# Mutating a minibinder against a bacterial OmpH family protein

The target was a bacterial outer membrane protein of the OmpH family.

Target sequence: MLCLMVVFSVGSVWAESSKIGIVDFQKILELSNAGKAAQNEINAQGKLMENELKEKGKEIEELEKRLERESLVMSREMREEKQRDLRIKVGDYKALQQKYMEDFKMLENRVINRIQKEVVGIIQDYGKKENFLMIVEKRSGGVVYAQSTIDITDTIIQLYNDMPSSAKTEAAPETKPKDTKKKP

Starting binder sequence: MKKRLKKLFEEAKEVFKDSEEAKLLEESFEKYEKKPGSTGDMFFFFFVMELASKQSGPKQRQLRRVLLSFLS

This is the structural model for those sequences.
């Protein structure tokens, strides 16, 4: 008397042979240790740029105010000299703005590209180990809806945070608002 | 909170009023307001500086004062 209904023991059918994962790179940038460190680096460099631009802008404003107040009592030669100084400072200020804009773009690109490469490596290794069919980035992949159960972002964040030296990087040499020796 | 950024936007928009630059300014503000942290603030600040550099002398000086207020 054989109970042969087991022929469809069905254990065969729920193999999750088609695993799909969703990952949110923006969340990794915001919440990972490396992403937070990168944000702090960008903010610190931005602050240095702000301080230098503020100092240069104040110099220009002070010179403009002085020319307005004192033009009637300055000699012609003095007034012409101060006007030349003003033009030079405005030109230097514009050049500094341009330089800092380019430097800031380069800093952000370098930092994001580094993190992106590291994260892609982690995702690829994780996807292979866990037999994923594919893993899609939430924003660039155009994901309009996904169940939270396939979102692996927190797992990737943990793996990234556990990597040795993932947050360690040499100083960011390319963005150097001068530490113009601030001398006493 | 993006209070600094919104103040910069409103002050710069007042200088440009209803010009084409005001439309560009609004588009840029919406783009960079969405970026987390202060990175968007710096990119929007640089955008305003670029617009200012293209203006006439009086408007350029007015916008420089707006930018200094933001940096304060």
């Amino acid at each position: 008397m054989l109970c042969l209904m087991v022929v469809f023991s069905v254990g065969s059918v729920w193999a999750e042979s088609s695993k799909i994962g969703i990952v949110d790179f923006q969340k990794i940038l915001e919440l990972s240790n490396a992403g937070k460190a990168a944000q702090n680096e960008i903010n610190a460099q931005g602050k240095l740029m702000e301080n230098e631009l503020k100092e240069k802008g104040k110099e220009i404003e002070e010179l403009e105010k002085r020319l307005e107040r004192e033009s009637l009592v300055m000699s012609r030669e003095m007034r012409e000299e101060k006007q030349r100084d003003l033009r030079i400072k405005v030109g230097d200020y514009k050049a500094l703005q341009q330089k800092y804009m380019e430097d800031f773009k380069m800093l952000e690109n370098r930092v994001i590209n580094r993190i992106q490469k590291e994260v892609v490596g982690i995702i690829q290794d994780y996807g292979k180990k866990e037999n994923f069919l594919m893993i899609v980035e939430k924003r660039s992949g155009g994901v309009v809806y996904a169940q939270s159960t396939i979102d692996i972002t927190d797992t990737i964040i943990q793996l990234y945070n556990d990597m040795p030296s993932s947050a360690k990087t040499e100083a960011a040499p390319e963005t150097k608002p001068k530490d113009t020796k601030k001398k006493p | 909170m993006k209070k600094r950024l919104k103040k910069l936007f409103e002050e710069a928009k007042e200088v440009f009023k209803d010009s084409e630059e005001a439309k560009l300014l609004e588009e840029s503000f919406e783009k960079y307001e969405k970026k987390p942290g202060s990175t968007g603030d710096m990119f929007f600040f640089f955008f305003v500086m670029e617009l200012a550099s293209k203006q006439s002398g009086p408007k350029q000086r007015q916008l420089r004062r707006v930018l200094l207020s933001f940096l304060s």

All structures and effects described here are predictions from a structural model, plausible but not verified by measurement.

Candidate 1 carried p.Phe46His + p.Leu68Ser. In the starting binder, Phe46 lay against target Tyr100, Met101 and Phe104, and Leu68 against target Lys54, Gly57 and Glu61. Predicted affinity was far lower, and the starting design remained the current lead. The model could not place this candidate reliably. Making two hydrophobic contact residues polar probably weakened the interface, though their effects could not be separated.

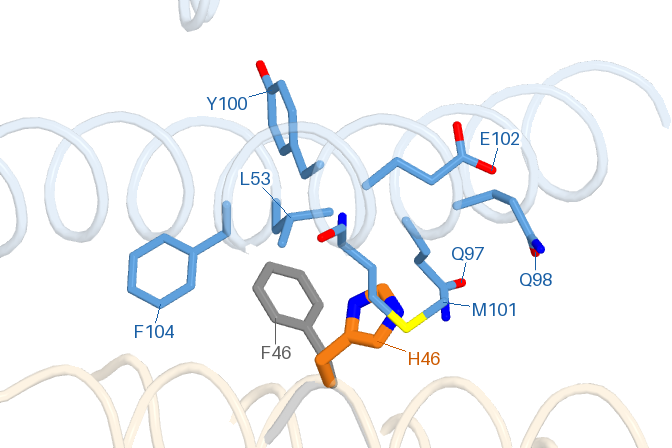
The p.Phe46His site near target Tyr100, Met101 and Phe104, with the variant laid onto the earlier pose, the old side chain gray, the new one orange and target residues blue. In every panel, a dashed line is a polar contact in that particular model; the description keeps to bonds found in a majority of the models.

Candidate 2 introduced p.Phe43Tyr, where the binder's ring rested on target Phe104, Lys105 and Glu108. It came out ahead in the prediction and became the current lead. Tyrosine kept that packing and added a hydrogen bond to Glu108. Its hydroxyl likely suited this spot, where a hydrophobic surface met an acidic side chain.

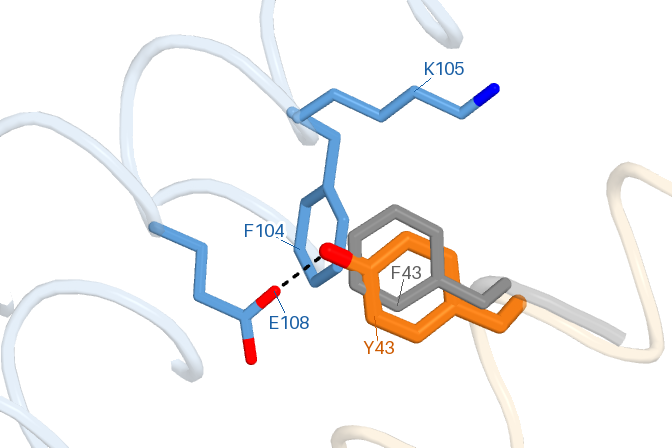
The p.Phe43Tyr mutation with target Phe104, Lys105 and Glu108.

Candidate 3 combined p.Met49Val + p.Leu71Tyr. Binder Met49 had contacted target Leu53, Tyr93 and Gln97, with a backbone hydrogen bond to the last, while Leu71 met target Glu50, Leu53 and Lys54. The pair fell far behind the current lead in the prediction. Val49 touched only Gln97, and Tyr71 kept leucine's partners. Valine's poor fit in helices or tyrosine's bulk may have been responsible.

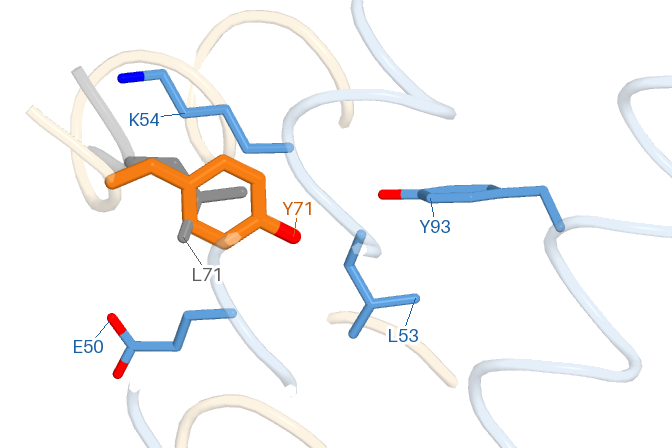
The p.Leu71Tyr mutation with target Glu50, Leu53, Lys54 and Tyr93.

Candidate 4 paired p.Lys35Arg + p.Leu67Glu. Lys35, in a binder loop, only grazed target Glu108, and Leu67, in the fourth helix, had no consistent partner. Predicted affinity rose, and both mutations passed into the current lead. Arg35 formed a salt bridge with Glu108, while Glu67 hydrogen-bonded to target Tyr93 and Gln97. Either or both could have helped, since each gave an underused position a polar partner.

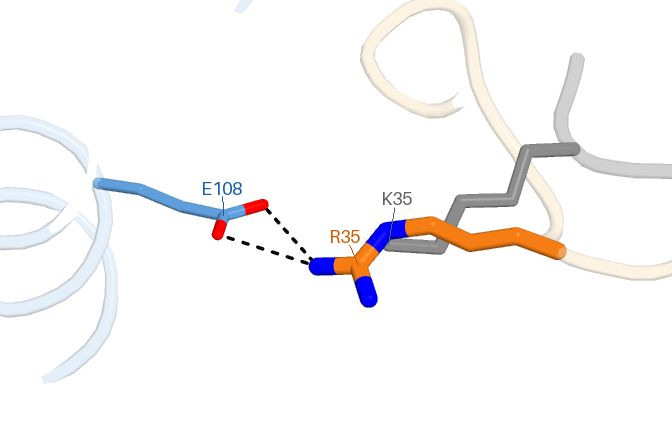
The p.Lys35Arg mutation with target Glu108.

Candidate 5 was the reversion p.Tyr43Phe, at the binder ring that contacted target Phe104 and Lys105 and hydrogen-bonded to Glu108. It came out behind the current lead in the prediction. Phenylalanine preserved the packing but could not make the hydrogen bond. Together with candidate 2, this was good evidence that the hydroxyl itself mattered.

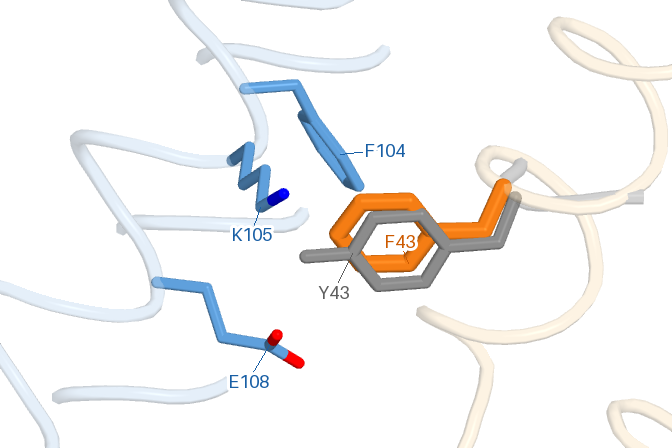
The p.Tyr43Phe mutation with target Phe104, Lys105 and Glu108.

Candidate 6 altered the binder loop with p.Arg35Asn + p.Pro36Thr. Arg35 had paired with target Glu108, and Pro36 had leaned on target Gln26. Predicted affinity was lower, so the current lead stood. Neither replacement held a lasting contact. Asparagine lacked arginine's reach and charge, and removing proline may also have loosened the loop.

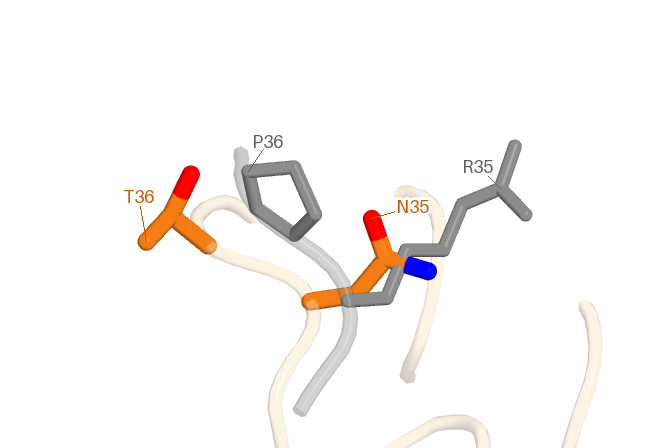
The p.Arg35Asn + p.Pro36Thr sites, with the old binder laid onto the new pose and no target residue close enough to be drawn.

Candidate 7 carried p.Arg35Gln + p.Phe46Ala, changing the binder's salt bridge partner for target Glu108 and its ring against target Tyr100, Met101 and Phe104. The prediction put it behind the current lead. Gln35 found no stable partner, and Ala46 still met Tyr100 and Met101 but no longer reached Phe104. Binder Thr39 also lost its contacts with Phe104 and Glu108. Both the missing charge and the smaller hydrophobic surface plausibly contributed.

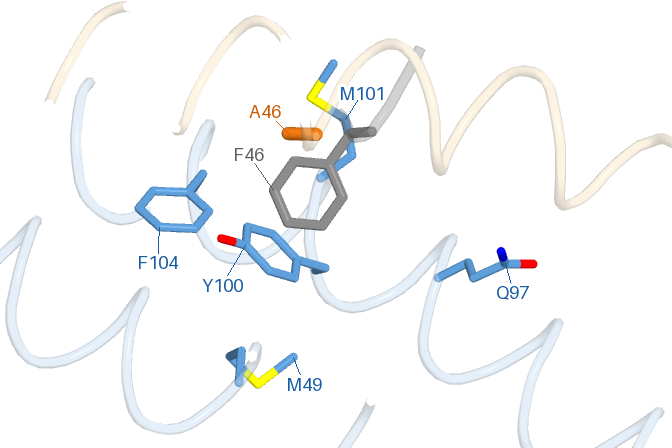
The p.Phe46Ala mutation with target Gln97, Tyr100, Met101 and Phe104.

Candidate 8 brought in p.Ser53Trp + p.Arg65Lys. Binder Ser53 had touched target Lys94, and Arg65 had formed a salt bridge with target Glu61. Predicted affinity was essentially unchanged, and neither mutation was kept. Trp53 lay against target Lys94 and Gln98 and hydrogen-bonded to Gln97, while Lys65 only brushed Glu61. A gain may have offset a loss, or neither change mattered much.

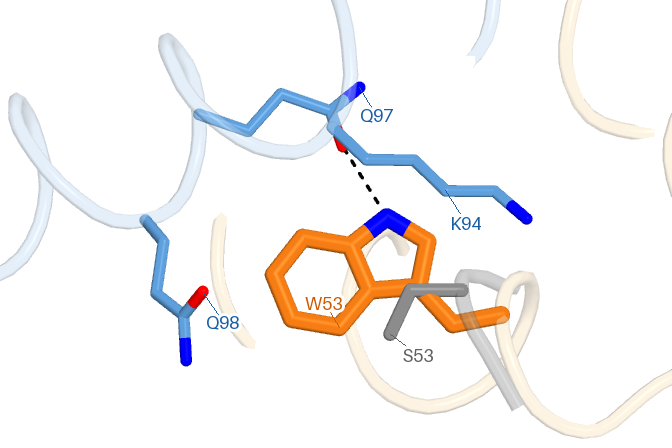
The p.Ser53Trp mutation with target Lys94, Gln97 and Gln98.

Candidate 9 tested p.Pro36Gln + p.Arg64Leu. Binder Pro36 sat against target Gln26, while Arg64 ran along target Ile60 and Tyr93 and formed salt bridges with Glu61 and Glu64. It finished far behind the current lead in the prediction. Gln36 made no regular contact, and Leu64 settled against target Val90 and Tyr93. Leucine offered packing but no charge for the glutamates, a likely cost, although the loop mutation may have added to it.

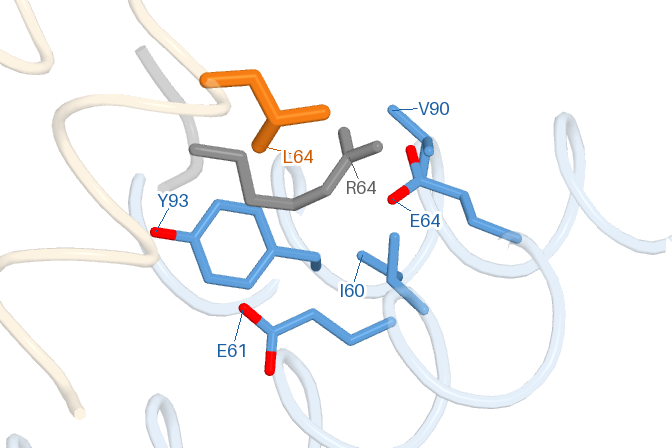
The p.Arg64Leu mutation with target Ile60, Glu61, Glu64, Val90 and Tyr93.

Candidate 10 joined p.Arg4Tyr + p.Arg64Gln. Arg4, in the binder's first helix, had paired with target Glu50, and Arg64 with target Glu61 and Glu64. Predicted affinity dropped steeply, and the current lead was retained. No trustworthy binding arrangement emerged, so new contacts could not be assigned. Removing positive charge opposite the target's acidic helix was a reasonable explanation.

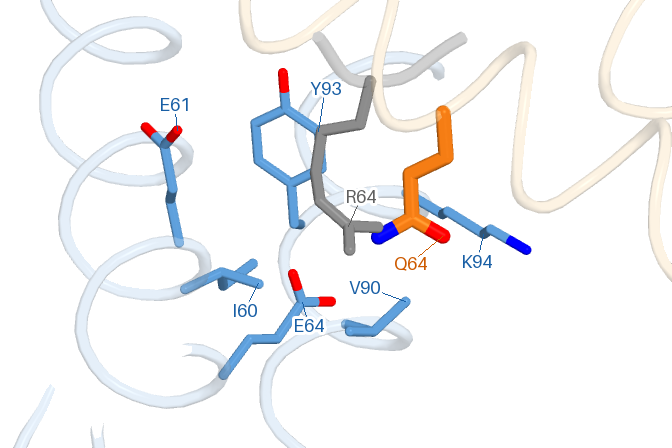
The p.Arg64Gln mutation with target Ile60, Glu61, Glu64 and Tyr93.

Candidate 11 made the single change p.Arg64Ala, trimming the binder side chain that spanned target Ile60, Tyr93, Glu61 and Glu64. Predicted affinity was far below that of the current lead, and the binder's placement was again uncertain. This candidate isolated Arg64 as important. Alanine removed both the long stem and the charged tip, so it did not reveal which mattered more.

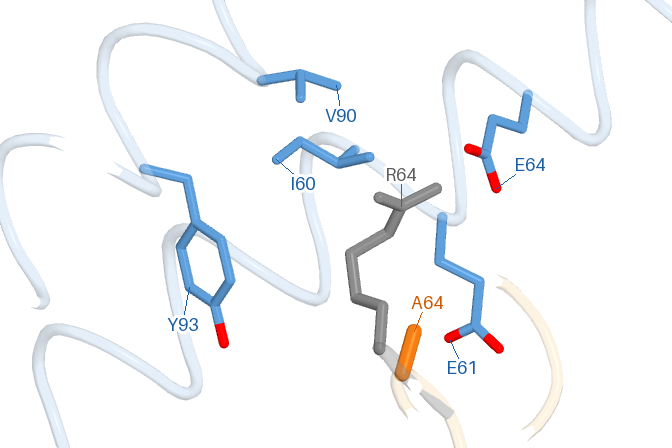
The p.Arg64Ala mutation with target Ile60, Glu61, Glu64 and Tyr93.

Candidate 12 carried p.Phe45Ile + p.Arg64Ile. Binder Phe45 had only skimmed target Leu53, while Arg64 had contacted target Ile60, Tyr93, Glu61 and Glu64. This pair came out far behind in the prediction and was dropped. Ile45 lightly touched target Glu50, and Ile64 met only Val90. Hydrophobic bulk seemed a poor substitute for arginine, though two beta-branched residues could also have strained the binder's helices.

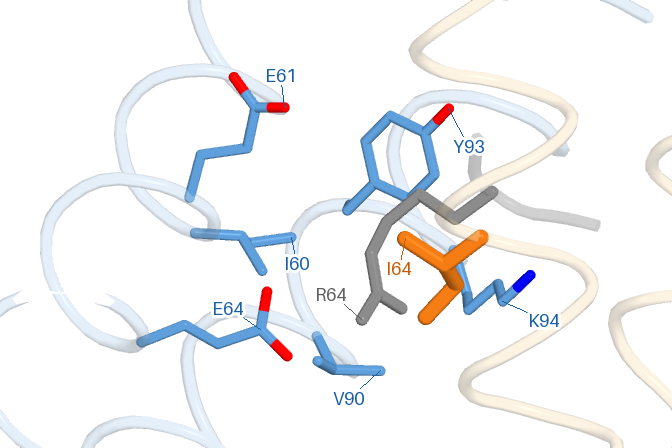
The p.Arg64Ile mutation with target Ile60, Glu61, Glu64, Val90 and Tyr93.

Candidate 13 changed the binder's third helix with p.Met49Trp + p.Ser53Ile. Met49 had rested on target Leu53 and Gln97, and Ser53 on target Lys94. Predicted affinity was much lower, leaving the current lead in place. Trp49 contacted target Lys94, Gln97 and Gln98, hydrogen-bonding to Gln97, and Ile53 stayed on Lys94. Binder Glu67, however, lost its hydrogen bond to target Tyr93. The large ring may have crowded this region, but isoleucine could not be ruled out as the cause.

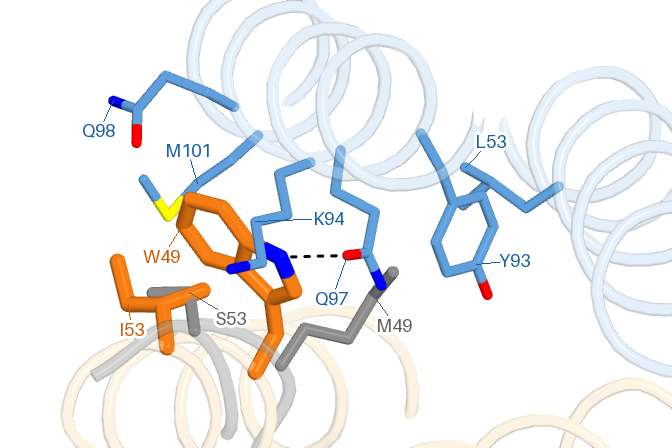
The p.Met49Trp + p.Ser53Ile mutations with target Leu53, Tyr93, Lys94, Gln97 and Gln98.

Candidate 14 introduced p.Leu68Tyr alone, where the binder's leucine nestled against target Lys54, Gly57 and Glu61. The prediction placed it far behind the current lead. Tyr68 kept just a faint contact with Glu61. A glycine leaves a shallow hollow on a helix, and leucine probably fitted this one in a way that a long, rigid ring could not.

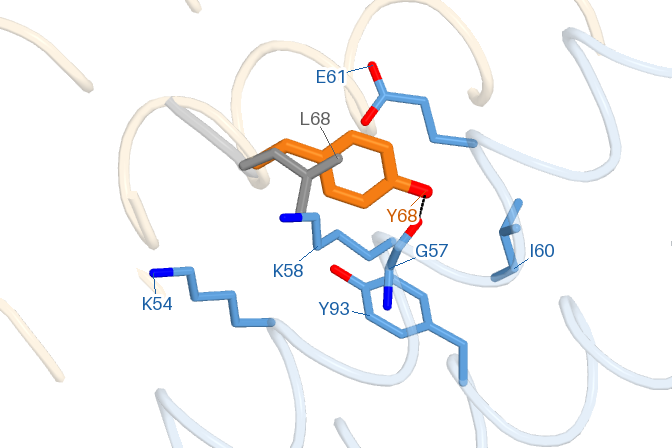
The p.Leu68Tyr mutation with target Lys54, Gly57 and Glu61.

Candidate 15 combined p.Ser38Asn + p.Met49Ala. Binder Ser38 had hydrogen-bonded to target Asn43, and Met49 had lain against target Leu53 and Gln97. Predicted affinity was higher, and this candidate became the current lead. Asn38 hardly touched Asn43, and Ala49 met only Gln97, so their own contacts did not explain the gain. Elsewhere, binder Phe45 came to rest on target Leu53, and Gln60 hydrogen-bonded to target Lys94. A small, helix-friendly alanine may have let the surfaces settle together, but neither mutation was tested alone.

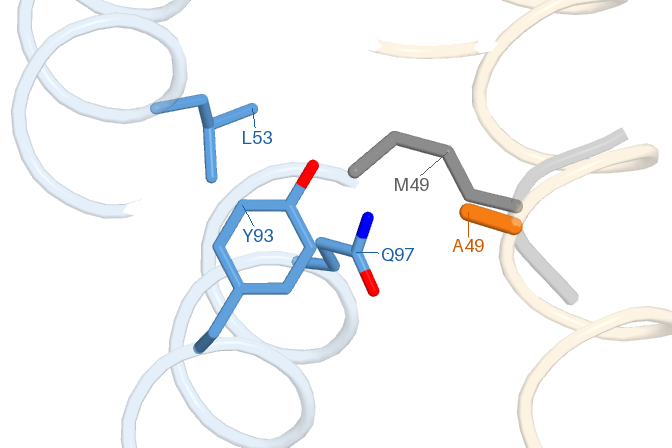
The p.Met49Ala mutation with target Leu53, Tyr93 and Gln97.

Candidate 16 tested p.Arg4Glu + p.Ser53Lys. Binder Arg4 had formed a salt bridge with target Glu50, while Ser53 was in marginal contact with target Lys94. It came out behind the current lead in the prediction. Glu4 had no consistent partner, whereas Lys53 lay against Lys94 and hydrogen-bonded to its backbone and to target Gln98. Placing a negative charge near Glu50 may have outweighed those additions.

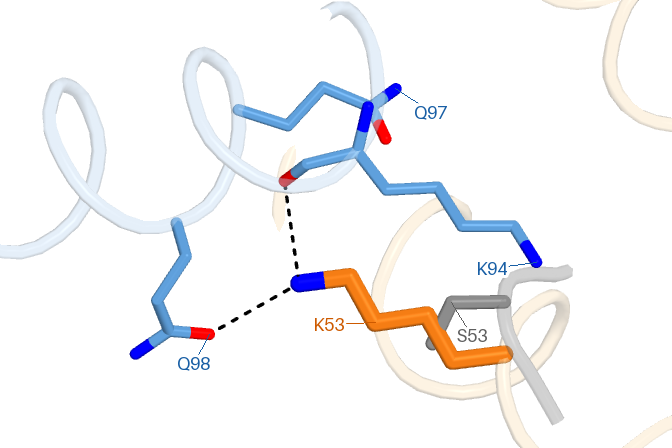
The p.Ser53Lys mutation with target Lys94, Gln97 and Gln98.

Candidate 17 carried p.Ala49His + p.Arg64Tyr. Binder Ala49 had touched target Gln97, and Arg64 had lain along target Ile60 and Tyr93 while pairing with Glu64. Predicted affinity fell sharply, and the current lead was unchanged. His49 contacted target Lys94 and Gln97, and Tyr64 turned to Val90 and Lys94. The salt bridge was gone, as was binder Gln60's hydrogen bond to Lys94. Losing arginine was the likeliest cause, with added bulk at position 49 possibly contributing.

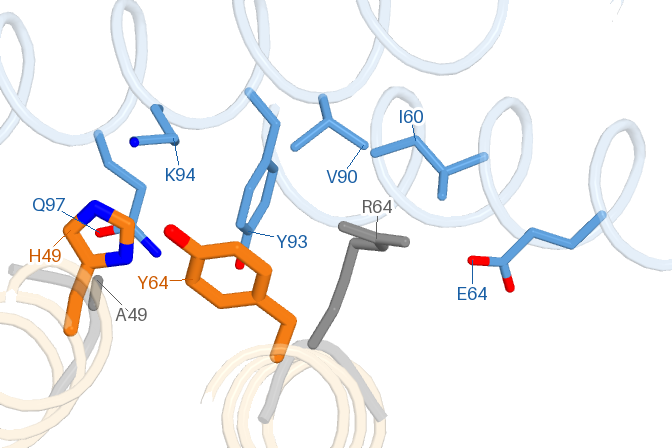
The p.Ala49His + p.Arg64Tyr mutations with target Ile60, Glu64, Val90, Tyr93, Lys94 and Gln97.

The best design overall was candidate 15, which differed from the start by p.Lys35Arg + p.Ser38Asn + p.Phe43Tyr + p.Met49Ala + p.Leu67Glu. Its predicted affinity was far higher than the starting binder's, and its interface was modelled with confidence.

Final binder sequence: MKKRLKKLFEEAKEVFKDSEEAKLLEESFEKYEKRPGNTGDMYFFFFVAELASKQSGPKQRQLRRVELSFLS

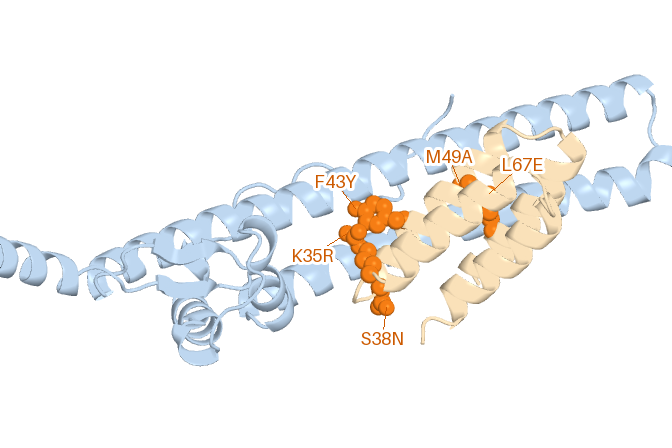
The whole final complex, with the target pale blue, the binder pale orange and side chains that differ from the start as orange spheres.

Against this target, the predictions favored hydrophobic packing flanked by well-matched polar contacts. Binder Met42, Tyr43 and Phe46 covered the patch around target Phe104, with a tyrosine hydroxyl preferred at position 43 to reach Glu108. On the fourth helix, leucine suited position 68 over target Gly57, and Leu71 lay beside target Leu53. Arginine was strongly favored at binder position 64, where it could both pack on target Ile60 and Tyr93 and pair with Glu64. Every candidate that replaced it fell far behind.

With less certainty, because these mutations came in pairs, the predictions favored arginines at binder positions 4 and 35 facing target Glu50 and Glu108, glutamate at 67 facing target Tyr93 and Gln97, and alanine at 49. They argued against removing positive charges from those arginine sites or position 64, putting a ring at 68 and, more tentatively, shrinking Phe46 or placing a ring or valine at 49. Extra contacts at binder position 53 never came with a net gain, so the predictions favored preserving the main packing and charge pairs over simply touching more of the target.